A nanobody against the UPF0213 protein DP2720

The nanobody covers a patch of DP2720, a UPF0213 protein from Desulfotalea psychrophila, where strands and their connecting loops lie beside a helix. The strands and loops offer exposed backbone and nonpolar side chains, while the helix carries several charged ones. All structures and binding outcomes here are computed estimates, and none has been measured.

Target sequence: MNCIQRPETDRPAWFVYIVQCADGTLYTGITTNIARRITEHNSSAKGARYTRSRRPVMLVYRETCRDRSEASKREYAIKQLSPTRKRTLVKASEKGFSAIYFPSYSIKGQ

Starting nanobody: EVQLVESGGGLVQPGRSLTLSCAASGFTISDVLAGWYRQAPGKQRELVAAIYLKYKMYADSVKGRFTISRDNAKNSIYLQMNSLRPEDTALYYCARGSDDDYGSPYAYWGQGTQVTVSS

The two are predicted to dock like this:
């Protein structure tokens, strides 16, 4: 399932994202704020149990969704992919990222 | 045969620099997860730095002091270690992520190179 290209209102966008964990595995989640969520994964009790034992993590994929429902469906679909297929998804999306997206741990406001 | 060979370790004084090299053979380093891990005596192996595509990741304890890089022509990754501290003393391993769905996410490891930082 692909998310819509842009919201038609001022409502906050939902994102599905993948982080690379320190143990070599990938973790998929959803959020309305990528920078805040990555900080939580790396430094807060509000992070996921999976990532707490696998810090540091870094963002390697994001996708904008219209709302939480679409983000949750997309999250589920991505979580069903094998590790190899997740890496294919990440590699394909790499060509779409700009130089000013979230650099590793150099997110402004941290 | 997949091989990873580390070099560049040694004994250095605190505050000095070292560059570690990892030469890869039997595969192409450019599109795989690759990185440096270290293990001090009595401690668990821990991530130091990793590189995947254009992304780089660092343990908090080394940010600002260490830099990972990759040279695709030499099929190698490097770890530039500046401002070394005694706490950086460890056996440093080069590792490569698996490119199939079996086994560990880091499936291949080098033999390690010792870095010792002491007065």
């Amino acid at each position: 399932m692909n998310c819509i290209q842009r919201p038609e209102t001022d409502r906050p966008a939902w994102f599905v994202y993948i982080v690379q964990c320190a143990d070599g595995t990938l973790y998929t989640g959803i959020t309305t704020n990528i920078a805040r969520r990555i900080t939580e994964h790396n430094s807060s009790a509000k992070g996921a149990r999976y990532t707490r034992s696998r810090r540091p993590v870094m963002l390697v994929y994001r996708e904008t969704c219209r709302d939480r429902s679409e983000a949750s469906k997309r999250e589920y679909a991505i979580k069903q992919l094998s590790p190899t297929r997740k890496r294919t998804l990440v590699k394909a999306s790499e060509k779409g990222f700009s130089a000013i997206y979230f650099p590793s741990y150099s997110i402004k406001g941290q | 045969e997949v091989q990873l060979v580390e070099s560049g370790g040694g004994l250095v004084q605190p505050g000095r620099s070292l560059t570690l090299s990892c030469a890869a053979s039997g595969f192409t380093i450019s599109d795989v997860l690759a990185g440096w891990y270290r293990q001090a005596p009595g401690k668990q192996r821990e991530l130091v730095a990793a590189i995947y595509l254009k992304y780089k990741m660092y343990a908090d304890s080394v940010k600002g002091r260490f830099t990972i890089s990759r040279d695709n022509a030499k099929n190698s990754i490097y770890l530039q270690m500046n401002s070394l501290r005694p706490e950086d003393t460890a056996l440093y391993y080069c590792a490569r992520g698996s490119d199939d769905d079996y086994g560990s996410p880091y499936a291949y490891w080098g033999q390690g190179t010792q870095v010792t930082v002491s007065s």

Numbering runs sequentially along each chain, not by an antibody scheme. Of the nanobody's binding loops, CDR1 reaches target Q20, G24 and K91, CDR2 spans the helix and the stretch around target M58, and CDR3 meets the turn at target G24 and the start of the helix. Each mutant is made from, and compared with, the best design so far, called the parent. Replacements are always in the binder.

The first mutant changes D to H at position 101 in CDR3. The aspartate hydrogen-bonds to target S82 and T84, including the T84 backbone, and rests against P83. The replacement is predicted to strongly disfavor binding, and no reliable pose emerges. A small, negative side chain suits the start of a helix, and histidine probably cannot fill that role.

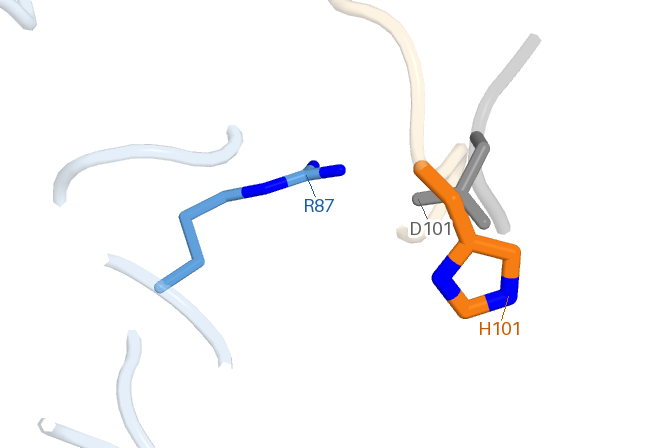
D to H at position 101 near target R87, with the old side chain gray, the new one orange and target residues blue. Dashes in these pictures mark polar contacts in a single prediction; the discussion ignores those that don't recur across predictions.

The next mutant combines L to A at position 33 with Y to W at position 52. The leucine, in CDR1, touches target Q20 and G24, and the tyrosine, in CDR2, touches target R87. With both replacements, modelled binding appears greatly diminished. The binder cannot be placed with confidence, and neither replacement can be blamed alone.

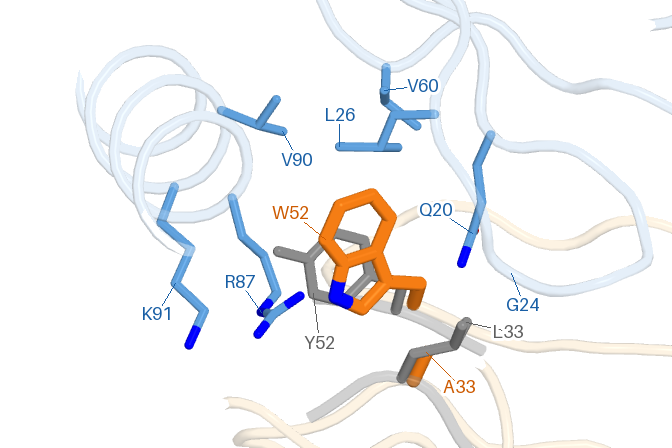
L to A at position 33 and Y to W at position 52, with target Q20, G24 and R87.

At position 55 in CDR2, Y becomes H. The tyrosine lies on target M58 and V60 and hydrogen-bonds to E94. The calculation estimates that this boosts binding, and the mutant becomes the parent. Histidine keeps the nonpolar contacts and bonds to the backbone of target L59. Its smaller ring may fit better against the strand.

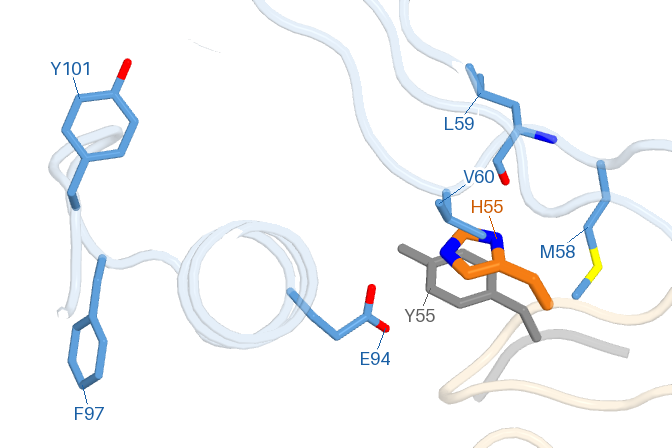
Y to H at position 55, with target M58, L59, V60 and E94.

L to S at position 33 comes with P to G at position 105. The leucine meets target Q20 and G24, and the CDR3 proline meets target G24 and T25. With these in place, predicted binding falls. Serine bonds to target Q20 and glycine to the target D23 backbone. CDR3 also gains bonds to target R87, but binder Y52 leaves that residue and binder D101 loses bonds at the helix start. These losses may outweigh the gains.

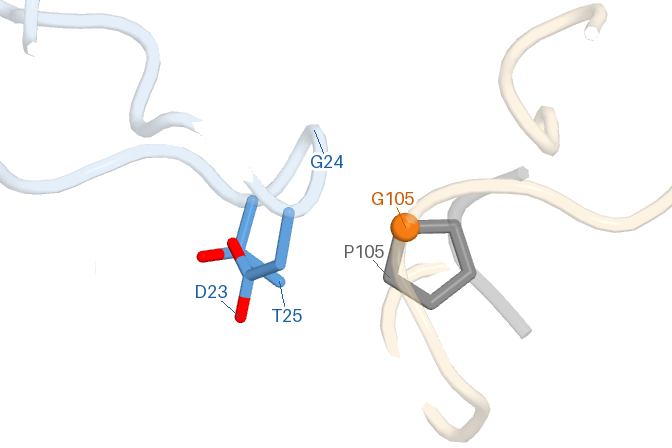
P to G at position 105, with target D23, G24 and T25.

Another mutant pairs L to Y at position 53 with Y to S at position 108. The leucine sits against target V90, K91 and E94, while the tyrosine has no lasting target contact. According to the prediction, it binds far worse than the parent. No dependable pose shows why, though crowding at the helix or lost support for CDR3 is possible.

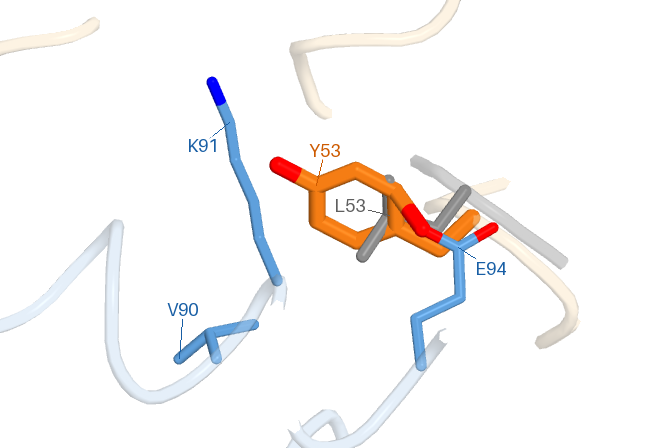
L to Y at position 53, with target V90, K91 and E94.

Next come Y to L at position 52 and P to A at position 105. In this parent the tyrosine touches target R87 and V90, and the proline target G24 and T25. Computed binding is sharply down. Both new side chains only graze the target, and binder D101 again loses bonds, although binder D31 gains salt bridges to target R87 and K91. The charge pairs apparently cannot make up for the looser fit.

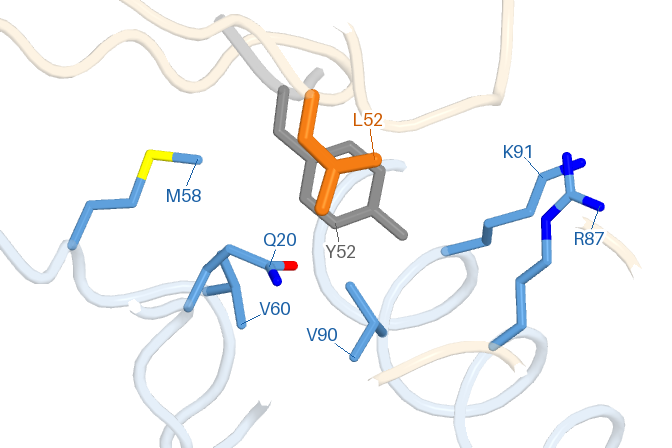
Y to L at position 52, with target Q20, M58, V60, R87 and V90.

In CDR2, M to Y at position 57 joins Y to W at position 58. The methionine lies along target P56, V57 and M58, and the tyrosine just brushes P56. The pair is predicted to strongly disfavor binding. There is no trustworthy pose, so poor room for the larger side chains is only a guess.

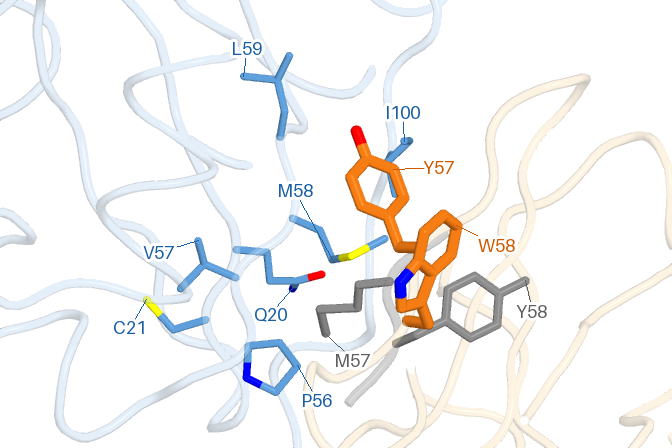
M to Y at position 57 and Y to W at position 58, with target P56, V57 and M58.

The following mutant has Y to W at position 52, K to T at position 56 and P to G at position 105. The tyrosine contacts target R87 and V90, the lysine skims target M58, and the proline rests on target G24 and T25. In their presence, modelled binding appears enhanced, and all three replacements pass into the parent. Tryptophan keeps the helix contacts and adds target Q20, L26 and V60. Threonine and glycine touch only lightly, but binder Y106 gains a backbone bond to target D23.

The large ring plausibly bridges strands and helix while glycine lets CDR3 adjust, though the credit cannot be divided. Both appeared earlier in losing mutants, which casts suspicion on the small residues those carried at position 33.

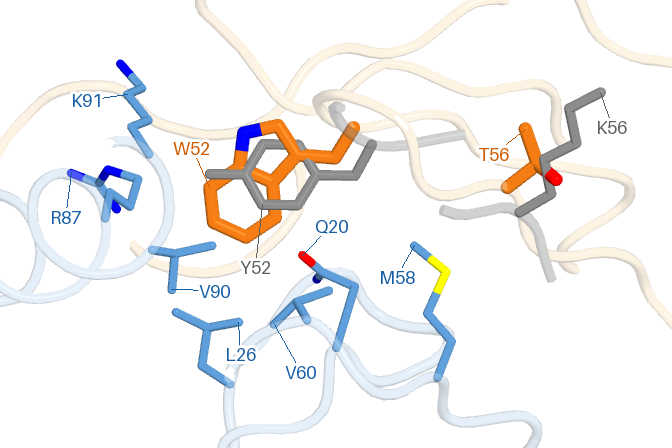
Y to W at position 52 and K to T at position 56, with target L26, M58, V60, R87 and V90.

H to N at position 55 replaces a ring that now contacts target M58, V60 and E94 and bonds to E94 and the L59 backbone. With asparagine in place, predicted binding falls. Only the contact with target M58 survives, suggesting that a polar group without a ring covers too little here.

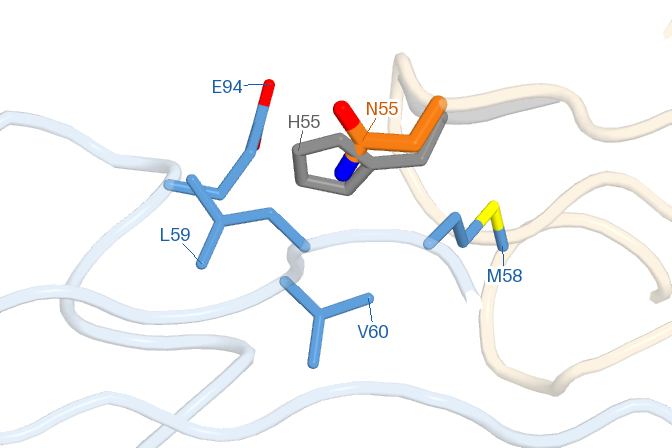
H to N at position 55, with target M58, L59, V60 and E94.

K to R at position 54 alters a CDR2 lysine that, in this parent, only just reaches target E94. The mutant is predicted to bind about as well as the parent and is not kept. Arginine forms a salt bridge with E94, but binder H55 loses its bond to target L59, so the effects may cancel.

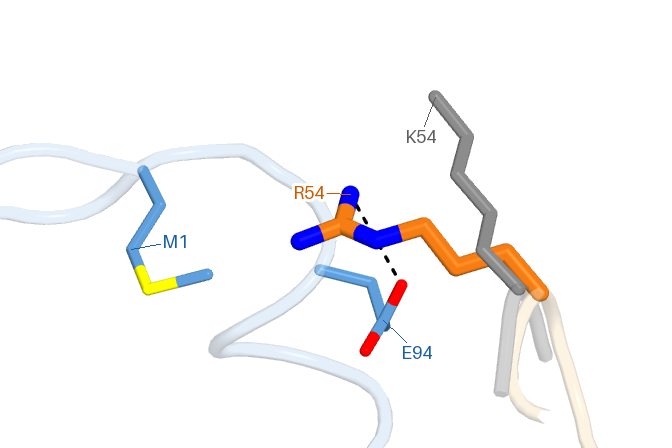
K to R at position 54, with target M1 and E94.

D to Y at position 99 changes a CDR3 residue in faint contact with target T84 and R87. Computed binding is far below the parent's, with no reliable pose. Such slight contacts do not explain the loss, though the aspartate might help shape the loop.

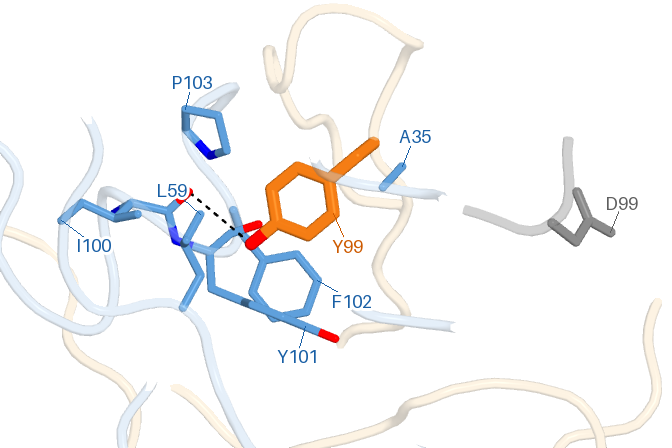
D to Y at position 99, with target A35, L59, Y101 and F102.

L to Q at position 33 is tried with G to E at position 103. The leucine still touches target Q20 and G24, and the glycine grazes target P83 and R87. Together they are predicted to favor binding, and this mutant becomes the parent. Glutamine stays against target Q20 and hydrogen-bonds to it and to the G24 backbone. Binder Y106 also bonds to Q20, as binder W52 moves off it. The glutamate remains peripheral, so glutamine, with its reach and polar tip, is the likelier contributor, although it is not tested alone.

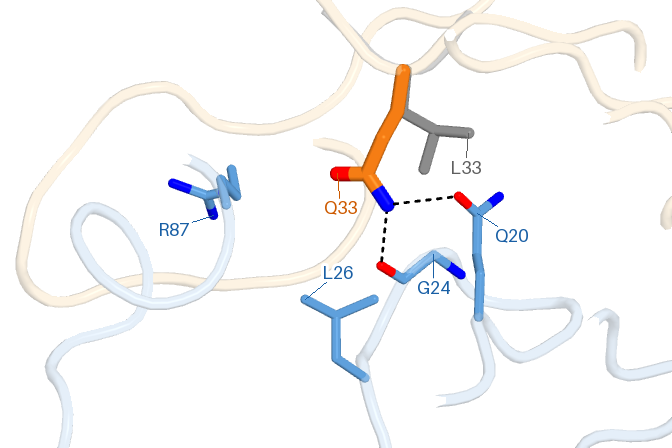
L to Q at position 33, with target Q20, G24, L26 and R87.

A further mutant carries Q to S at position 33, M to F at position 57 and G to H at position 105. The glutamine bonds to target Q20 and G24, the methionine covers target Q20 and P56 through M58, and the glycine skims target D23 through T25. Modelled binding appears greatly diminished, and the pose is too uncertain to read. Shortening position 33 again accompanies a loss, but either added ring could also be responsible.

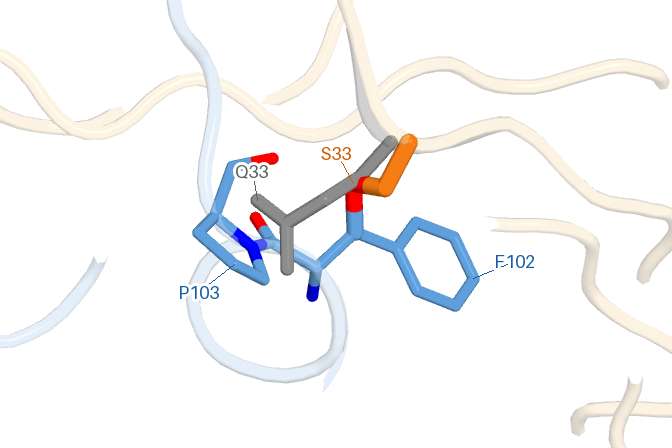
Q to S at position 33, with target F102 and P103.

A to T at position 34 affects a CDR1 residue with no consistent target contact. The calculation estimates that it diminishes binding. Threonine makes no steady contact either, yet binder D31, H55 and D100 lose hydrogen bonds while other contacts form. The branched side chain may shift the loops from within.

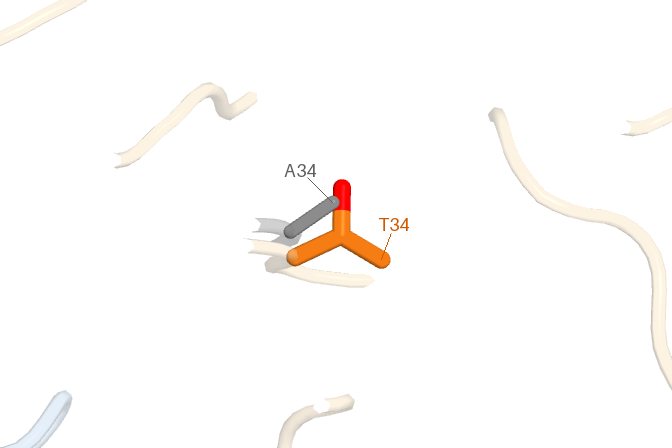
A to T at position 34, with no target residue close enough to draw.

W to F at position 52 is combined with L to F at position 53. The tryptophan spans target L26, V60, R87 and V90, and the leucine meets target V90, K91 and E94. With both in place, predicted binding falls. Binder F53 keeps the leucine's partners, but F52 holds only the helix, so lost reach to the strands is a likely cause.

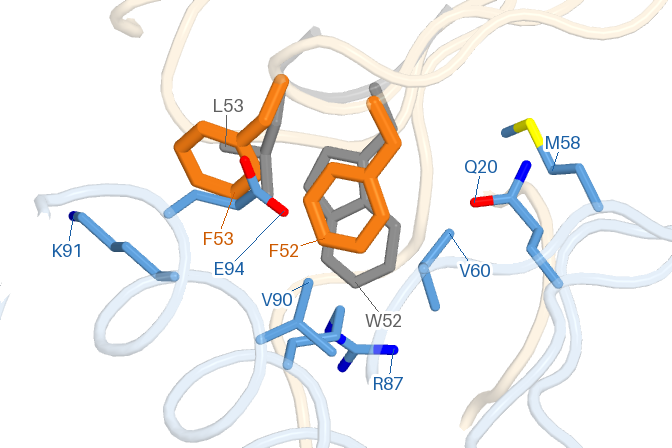
W to F at position 52 and L to F at position 53, with target V60, R87, V90, K91 and E94.

H to F at position 55 replaces the ring that lies on target M58 and V60 and bonds to L59 and E94. According to the prediction, this mutant binds much like the parent, which is retained. Phenylalanine contacts target M58, V60 and E94 without those bonds, and binder E103 gains one to the target L26 backbone. Ring packing and adjustments elsewhere seem to compensate.

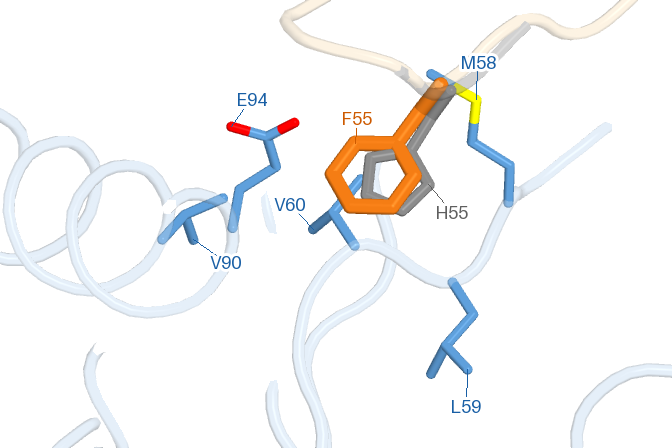
H to F at position 55, with target M58, L59, V60 and E94.

W to F at position 52 is also made alone, changing the residue that touches target L26, V60, R87 and V90. Computed binding is far down against the parent. Phenylalanine loses L26 and V60, and binder Q33 swaps its bond to target Q20 for one to R87. This isolates the value of tryptophan, probably as a bridge, and hints that F53 softened the earlier loss.

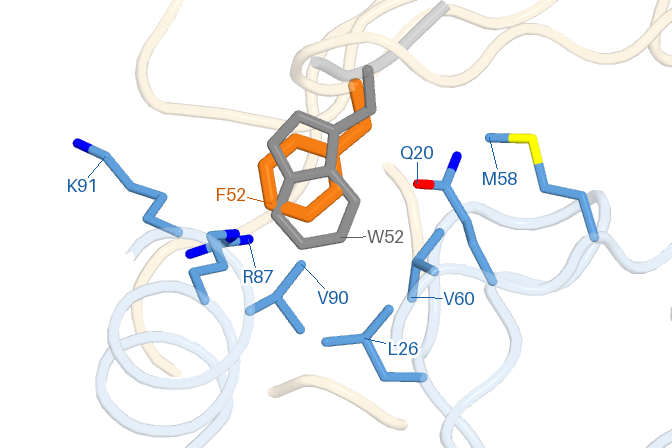
W to F at position 52, with target Q20, L26, V60, R87 and V90.

The best design carries Q33, W52, H55, T56, E103 and G105. It is predicted to bind far better than the start, with a confidently modelled interface.

Final nanobody: EVQLVESGGGLVQPGRSLTLSCAASGFTISDVQAGWYRQAPGKQRELVAAIWLKHTMYADSVKGRFTISRDNAKNSIYLQMNSLRPEDTALYYCARGSDDDYESGYAYWGQGTQVTVSS

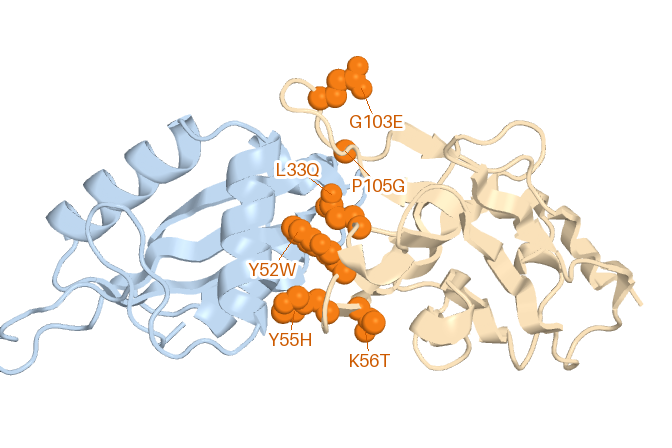
The final complex, with the target pale blue, the binder pale orange and side chains that differ from the start as orange spheres.

The predictions favor a binder that holds the strands and helix together. That means tryptophan at position 52, a compact ring such as histidine or phenylalanine at 55, and probably glutamine at 33 to bond with target Q20 and G24. They favor keeping aspartate at 101 for the helix start, with nonpolar side chains at 53 and 57, and they accept glycine at 105 beside Y106 on the target's turn. Binder framework residues Y37 and L47 contact target A22 but are untested. The changes to avoid are smaller side chains at 52, asparagine at 55, threonine at 34, tyrosine at 99 and histidine at 101, and, less certainly, short side chains at 33 and aromatic rings at 57.